# Editing an antibody Fv against a Lichenibacterium DUF1488 protein

How do you grip a surface that mixes greasy helical side chains with both positive and negative charges? Burying the nonpolar parts is favorable, but any charge buried alongside them needs a partner to replace its water. That is the problem posed by this site on a DUF1488 family protein from Lichenibacterium. All structures and binding outcomes here are computed, and none is measured.

Target sequence (possibly one domain of the protein): MPLKPTRLPAEEERFEVRFIMREGEEEVDCFVDESAIEDLDGGEDDALVERFGRHRALFEAIASWLHDEGEIPRVELHHVVQFRER

Starting Fv: VH: QVQLVQSGAEVKKPGASVKVSCKASGYTSATAVIHWVRQAPGQRLEWMGWIIPYFDIKRYSQKFQDRVTITRDTSTTTAYMELSSLRSEDTAVYYCALREYYFPGGYSDIWGQGTMVTVSS VL: DIVMTQSPDSLAVSLGERATINCKSSQSLLFPFFGKNFLAWYQQKPGQPPNLLIYWASKRASGVPDRFSGSGSGTDFTLTISSLQAEDVAVYYCHQDHKLPHTFGGGTKVEIK

A model of the two together, with the target as the first chain:
Amino acid sequence: MPLKPTRLPAEEERFEVRFIMREGEEEVDCFVDESAIEDLDGGEDDALVERFGRHRALFEAIASWLHDEGEIPRVELHHVVQFRER
Amino acid sequence: QVQLVQSGAEVKKPGASVKVSCKASGYTSATAVIHWVRQAPGQRLEWMGWIIPYFDIKRYSQKFQDRVTITRDTSTTTAYMELSSLRSEDTAVYYCALREYYFPGGYSDIWGQGTMVTVSS
Amino acid sequence: DIVMTQSPDSLAVSLGERATINCKSSQSLLFPFFGKNFLAWYQQKPGQPPNLLIYWASKRASGVPDRFSGSGSGTDFTLTISSLQAEDVAVYYCHQDHKLPHTFGGGTKVEIK
Repeated sequence: MPLKPTRLPAEEERFEVRFIMREGEEEVDCFVDESAIEDLDGGEDDALVERFGRHRALFEAIASWLHDEGEIPRVELHHVVQFRER
Repeated sequence: QVQLVQSGAEVKKPGASVKVSCKASGYTSATAVIHWVRQAPGQRLEWMGWIIPYFDIKRYSQKFQDRVTITRDTSTTTAYMELSSLRSEDTAVYYCALREYYFPGGYSDIWGQGTMVTVSS
Repeated sequence: DIVMTQSPDSLAVSLGERATINCKSSQSLLFPFFGKNFLAWYQQKPGQPPNLLIYWASKRASGVPDRFSGSGSGTDFTLTISSLQAEDVAVYYCHQDHKLPHTFGGGTKVEIK
């Protein structure tokens, strides 16, 4: 079942951002690591969660894509590259 | 900066295999993708597949999936494309192309010089 | 597969004049999550590999002269050479990398009139 966005705020953690998506009625923890965010957003003066927020729809699409493939929705740098080349 | 040098021209018989090498003469990053593209004489370019060498992740065109194998050797910064069960219609120039992504400016791509593979009896 | 159709097949243009090449795709090349059209233009001179000119429909690759420009969105795209130079004699290909397999147009040969 595809993941759907939520309006829940993302949370910055050490070297990653955690955000919540929904599979039907269930909340699913999703993650995007710092290297994936850095590849897309060079705002080094901004908090990681703010940089994530500027690209949130893209990371949500990648997380949903990973979930559809049966993978944990933890977005890493190579997933961004793969998604660009898909 | 980075240059791609491909192996030399090859003449093969139908049913044989060919392995084309593509050596990067400089550093490549974790965001680098090597594409393999061929061009038969007088024809348009045809995409065969890509590899992300840093992670050894690859995708193939469905047309070639049964006959093509893309590999890499990280110690020599070399990618390989092997095409098996060659037919005369596989006669083409085979290119490797390196695409590197960078933020915020997009990407660059550079091409190897091409490798002529001729398949004839 | 996304079919890429170029027009014209060949084009003769006087030095210093404008050349216009059209490309149509059988499906939209707009990738909403990136906000980009995954359409590129390549130049290929005889005996040479292709050289990237334009990507994301309108972004010039590094080192490409500003006489080359790309436009369009969705399924209809245009490469414009604003003032043709002798070194621009080549075959030009449009290319989509929106969906696998990536596909190329049939090419447009540009010659000096």

Binder residues are marked HC (heavy chain) or LC (light chain), and unmarked residues belong to the target. Numbering runs sequentially along each chain. Each variant is built on, and compared with, the current lead, which is initially the starting Fv.

## HC R to K at position 59

HC R59, in CDR-H2, hydrogen bonds to Q82. When you put lysine here, predicted affinity holds, and the current lead stays.

HC K59 keeps the positive charge but finds no steady partner. The original bond probably adds little, as is common where water can substitute.

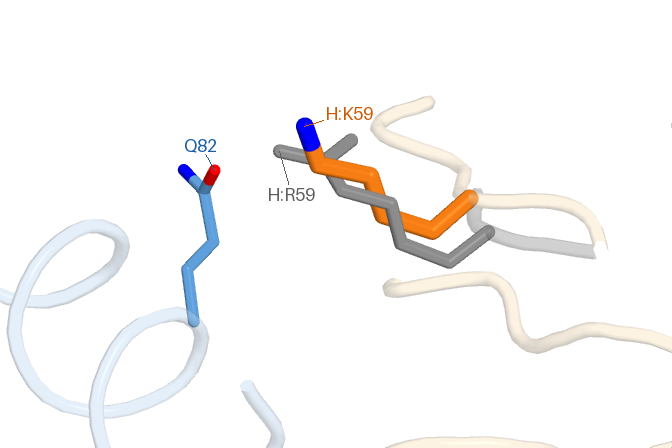
HC R to K at position 59 beside Q82, with the old side chain gray, the new one orange and target residues blue. Each close-up shows one of several predicted models, with close polar atoms joined by dashes; the text counts only contacts that most of the models share.

## LC F to E at position 31

LC F31, in CDR-L1, rests against F83 and R86. Glutamate is a predicted gain for binding, and this variant becomes the current lead.

LC E31 forms a salt bridge with R86, plausibly serving that terminal arginine better than a ring does. The neighboring LC F33 picks up F83, so the target's ring stays covered. Other contacts shift too, including loss of the hydrogen bond from HC H35 to E85.

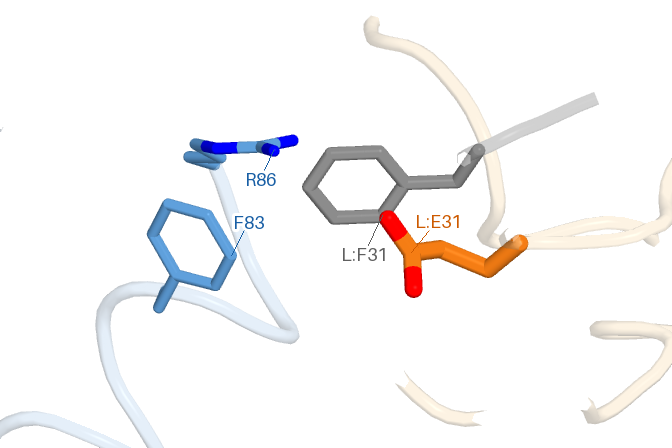
LC F to E at position 31, with F83 and R86.

## LC F to M at position 33

LC F33, also in CDR-L1, covers the nonpolar patch of A57, L58, A61 and F83. Methionine likely makes the Fv a looser binder in the model, so phenylalanine stays.

LC M33 reaches only A57 and L58, and the LC E31 salt bridge to R86 disappears. A thin, flexible chain seems a poor replacement for a broad ring here.

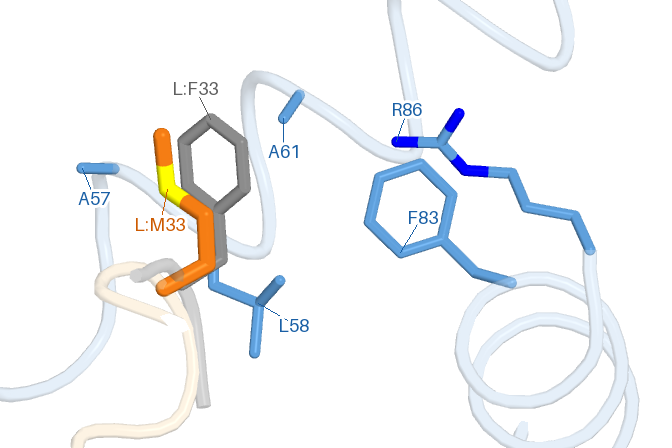
LC F to M at position 33, with A57, L58, A61, F83 and R86.

## HC P to Q at position 104

HC P104, in CDR-H3, only grazes D39 and G42. For the glutamine variant, we'd expect stronger binding than the current lead's, and the edit carries forward.

HC Q104 makes a backbone-to-backbone hydrogen bond with D39, while HC F103 lets go of E38 and D39. Proline has no amide hydrogen and restricts the backbone, so removing it may matter as much as adding glutamine.

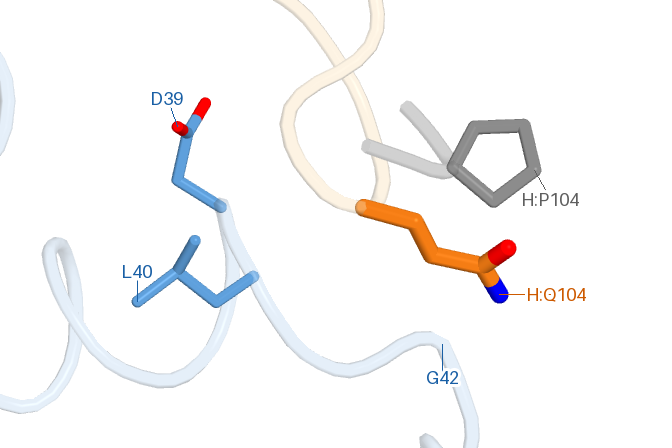
HC P to Q at position 104, with D39, L40 and G42, and the old binder overlaid on the new pose.

## LC K to L at position 99

LC K99, in CDR-L3, brushes R86. Flag on leucine: a possible no-op for predicted affinity, leaving the current lead in place.

LC L99 has no steady target contact. Removing a positive charge near an arginine sounds useful, but the lysine is probably too peripheral to matter.

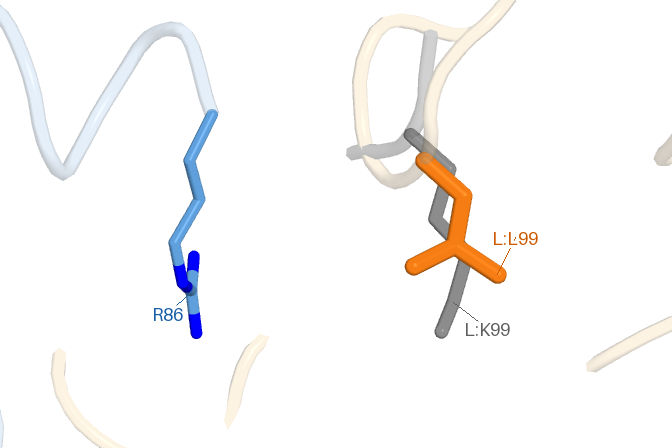
LC K to L at position 99, with R86.

## HC F to M at position 55

HC F55, in CDR-H2, leans on H78. For this binder, methionine is predicted to be binding-neutral and is not kept.

HC M55 still meets H78, which suggests that this contact needs no aromatic ring. The same substitution can evidently fare differently at different sites.

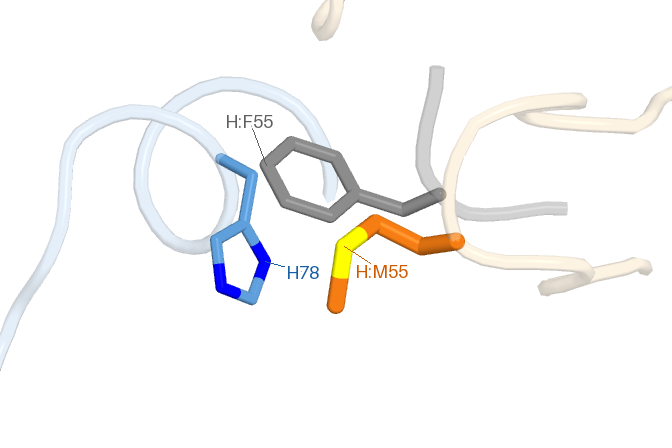
HC F to M at position 55, with H78.

## LC F to I at position 33

LC F33 still spans A57, L58, A61 and F83. When you put isoleucine here, predicted affinity falls, so the current lead is unchanged.

LC I33 keeps L58 and A61 but misses A57 and F83. Hydrogen bonds from HC W50 and HC Q104 to the target backbone also go. Like methionine, isoleucine is nonpolar yet fails to reach F83, pointing to size and shape as the requirement.

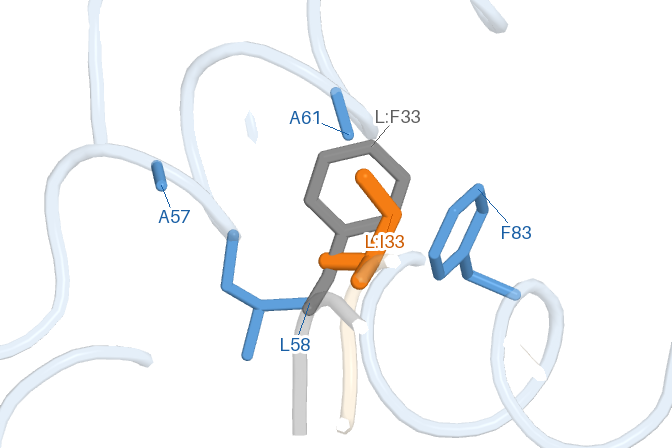
LC F to I at position 33, with A57, L58, A61 and F83.

## HC D to T at position 109

HC D109, near the end of CDR-H3, has no steady contact with the target. Threonine is a computed gain for binding and joins the current lead.

HC T109 makes no steady contact either. Elsewhere, HC T31 gains H78 and HC H35 regains its hydrogen bond to E85, but each has appeared in a neutral variant, so contacts don't explain the result. An effect on loop shape or overall charge is possible.

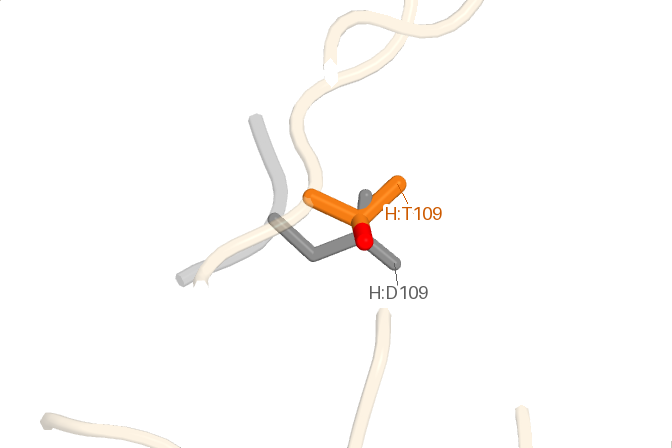
HC D to T at position 109, with no target residue near enough to draw.

## HC Y to W at position 101

HC Y101, in CDR-H3, lies against V81, R84 and E85 and hydrogen bonds to E85. Tryptophan likely makes the Fv a far looser binder in the model, and tyrosine stays.

HC W101 retains only R84, and the HC Q104 backbone bond to D39 is lost. The bulkier indole probably cannot fit the same space or place a donor where tyrosine's hydroxyl sits.

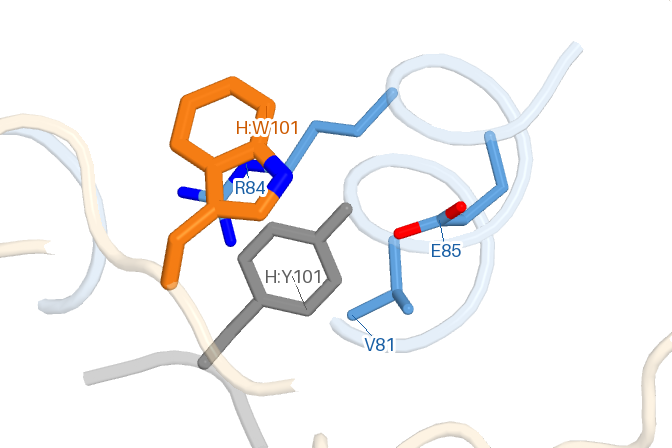
HC Y to W at position 101, with V81, R84 and E85.

## LC D to Y at position 97

LC D97, in CDR-L3, forms a salt bridge with R84 in the current lead. For the tyrosine variant, we'd expect much weaker binding, so it is set aside.

LC Y97 makes no steady contact, and HC W50 loses its bond to the E85 backbone. The aspartate's charge pairing appears to outweigh any repulsion from nearby E85, although tyrosine's bulk could also contribute to the drop.

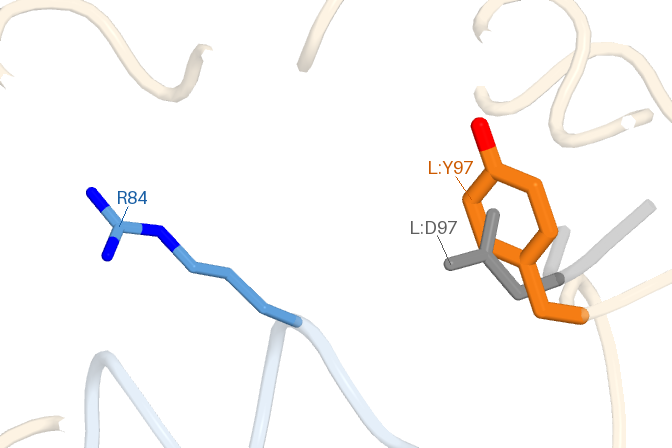
LC D to Y at position 97, with R84.

## HC I to L at position 52

HC I52, in CDR-H2, sits in marginal contact with V81 and Q82. Flag on leucine: a possible no-op for computed affinity, and the edit is not adopted.

HC L52 settles against H78 instead. Moving the branch point seems to trade one modest contact for another.

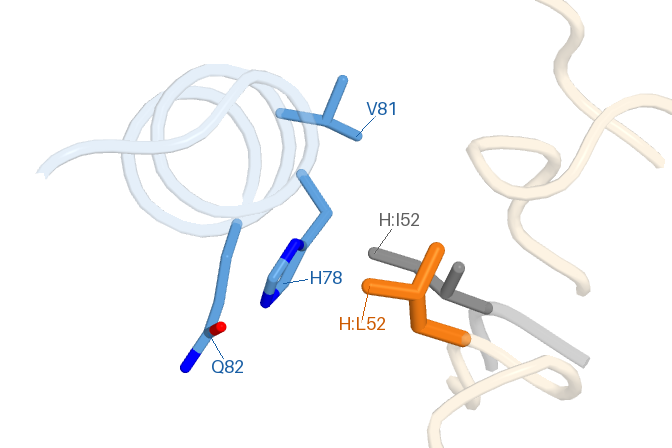
HC I to L at position 52, with H78, V81 and Q82.

## LC F to I at position 33, with HC T109 present

LC F33 covers the same patch of A57, L58, A61 and F83 in this background. For this binder, isoleucine hinders predicted binding, and phenylalanine remains.

LC I33 again holds only L58 and A61, and the HC W50 bond to the E85 backbone again vanishes. New CDR-H2 contacts with L77, H78 and V81 apparently cannot compensate.

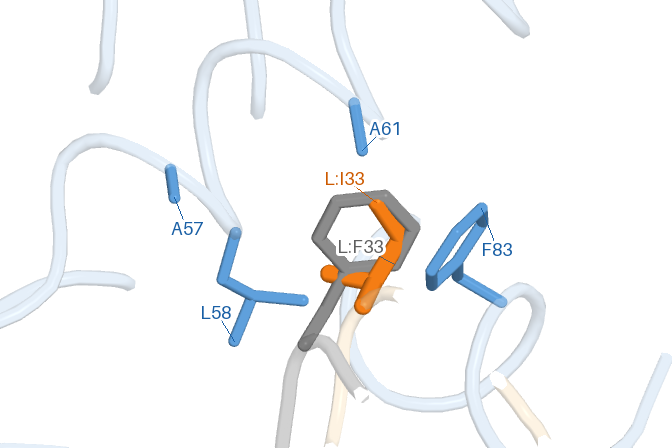
LC F to I at position 33 in the HC T109 background, with A57, L58, A61 and F83.

## HC G to S at position 106

HC G106, in CDR-H3, has no steady partner on the target. When you put serine here, predicted affinity rises, making this variant the current lead.

HC S106 also stays off the target, but HC F103 gains D39 and D41, and HC Q104 adds a hydrogen bond to the L40 backbone. Serine is less flexible than glycine and may steady the loop in a shape that suits this acidic stretch.

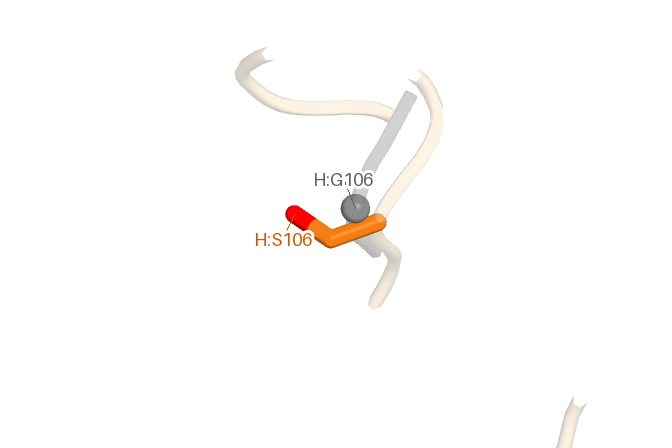
HC G to S at position 106, with no target residue within drawing range.

## HC F to G at position 103

HC F103, in CDR-H3, lies across D39, D41 and G42. Glycine is a predicted loss for binding and is not carried forward.

HC G103 only skims D39, and the HC Q104 bond to L40 disappears. Even on an acidic surface, the ring seems to provide useful packing, and glycine may also loosen the loop.

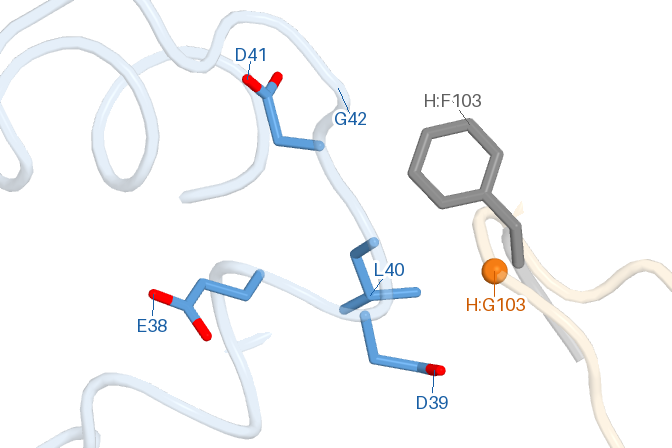
HC F to G at position 103, with E38, D39, L40, D41 and G42.

## HC I to V at position 57

HC I57, in CDR-H2, contacts Q82. Valine likely makes the Fv neither tighter nor looser in the model, so isoleucine stays.

HC V57 still reaches Q82, and HC W50 gains contact there too. The extra carbon of isoleucine appears dispensable.

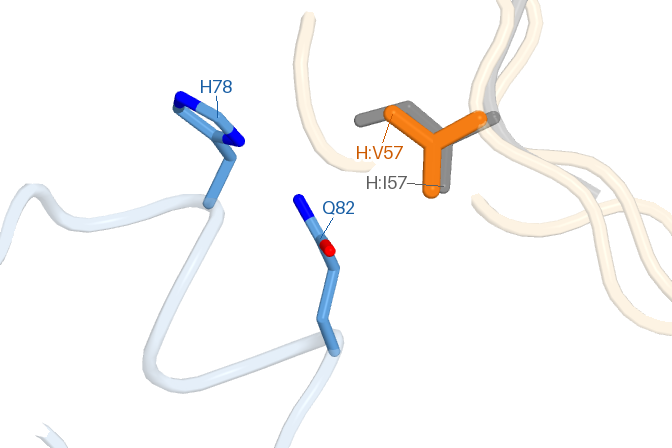
HC I to V at position 57, with H78 and Q82.

## What the predictions favor

The best design combines LC F to E at position 31 with HC P to Q at position 104, HC G to S at position 106 and HC D to T at position 109. It is predicted to bind far better than the starting Fv, with moderate confidence in the modelled interface.

Final Fv: VH: QVQLVQSGAEVKKPGASVKVSCKASGYTSATAVIHWVRQAPGQRLEWMGWIIPYFDIKRYSQKFQDRVTITRDTSTTTAYMELSSLRSEDTAVYYCALREYYFQGSYSTIWGQGTMVTVSS VL: DIVMTQSPDSLAVSLGERATINCKSSQSLLEPFFGKNFLAWYQQKPGQPPNLLIYWASKRASGVPDRFSGSGSGTDFTLTISSLQAEDVAVYYCHQDHKLPHTFGGGTKVEIK

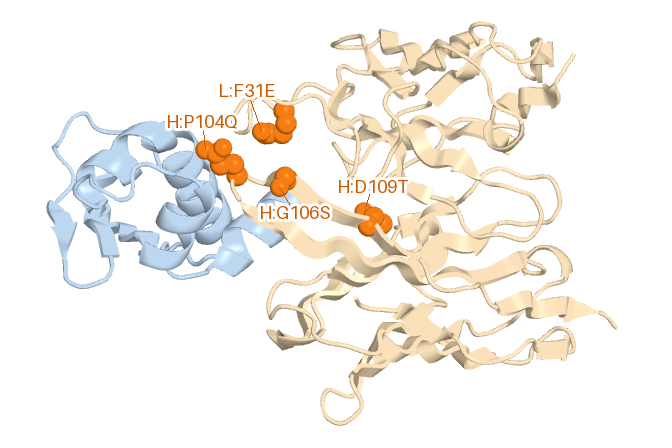
The final complex, with the target pale blue, the binder pale orange and side chains that differ from the start as orange spheres.

The predictions favor pairing the charges at the target's C terminus: LC D97 with R84, LC E31 with R86, and HC R99 with E85, which also hydrogen bonds to HC H35 and HC Y101. They favor broad rings at LC 33, over A57, L58, A61 and F83, and at HC 103, over D39, D41 and G42.

In CDR-H3, they favor glutamine at HC 104, bonding to the backbone of D39 and L40, with serine at HC 106 and threonine at HC 109 apparently helping indirectly. HC positions 52, 55, 57 and 59 tolerate the conservative edits tried, and LC 99 tolerates leucine.

On these predictions, avoid shrinking the rings at LC 33 and HC 103, enlarging HC Y101 to tryptophan, or trading the charge of LC D97 for aromatic bulk.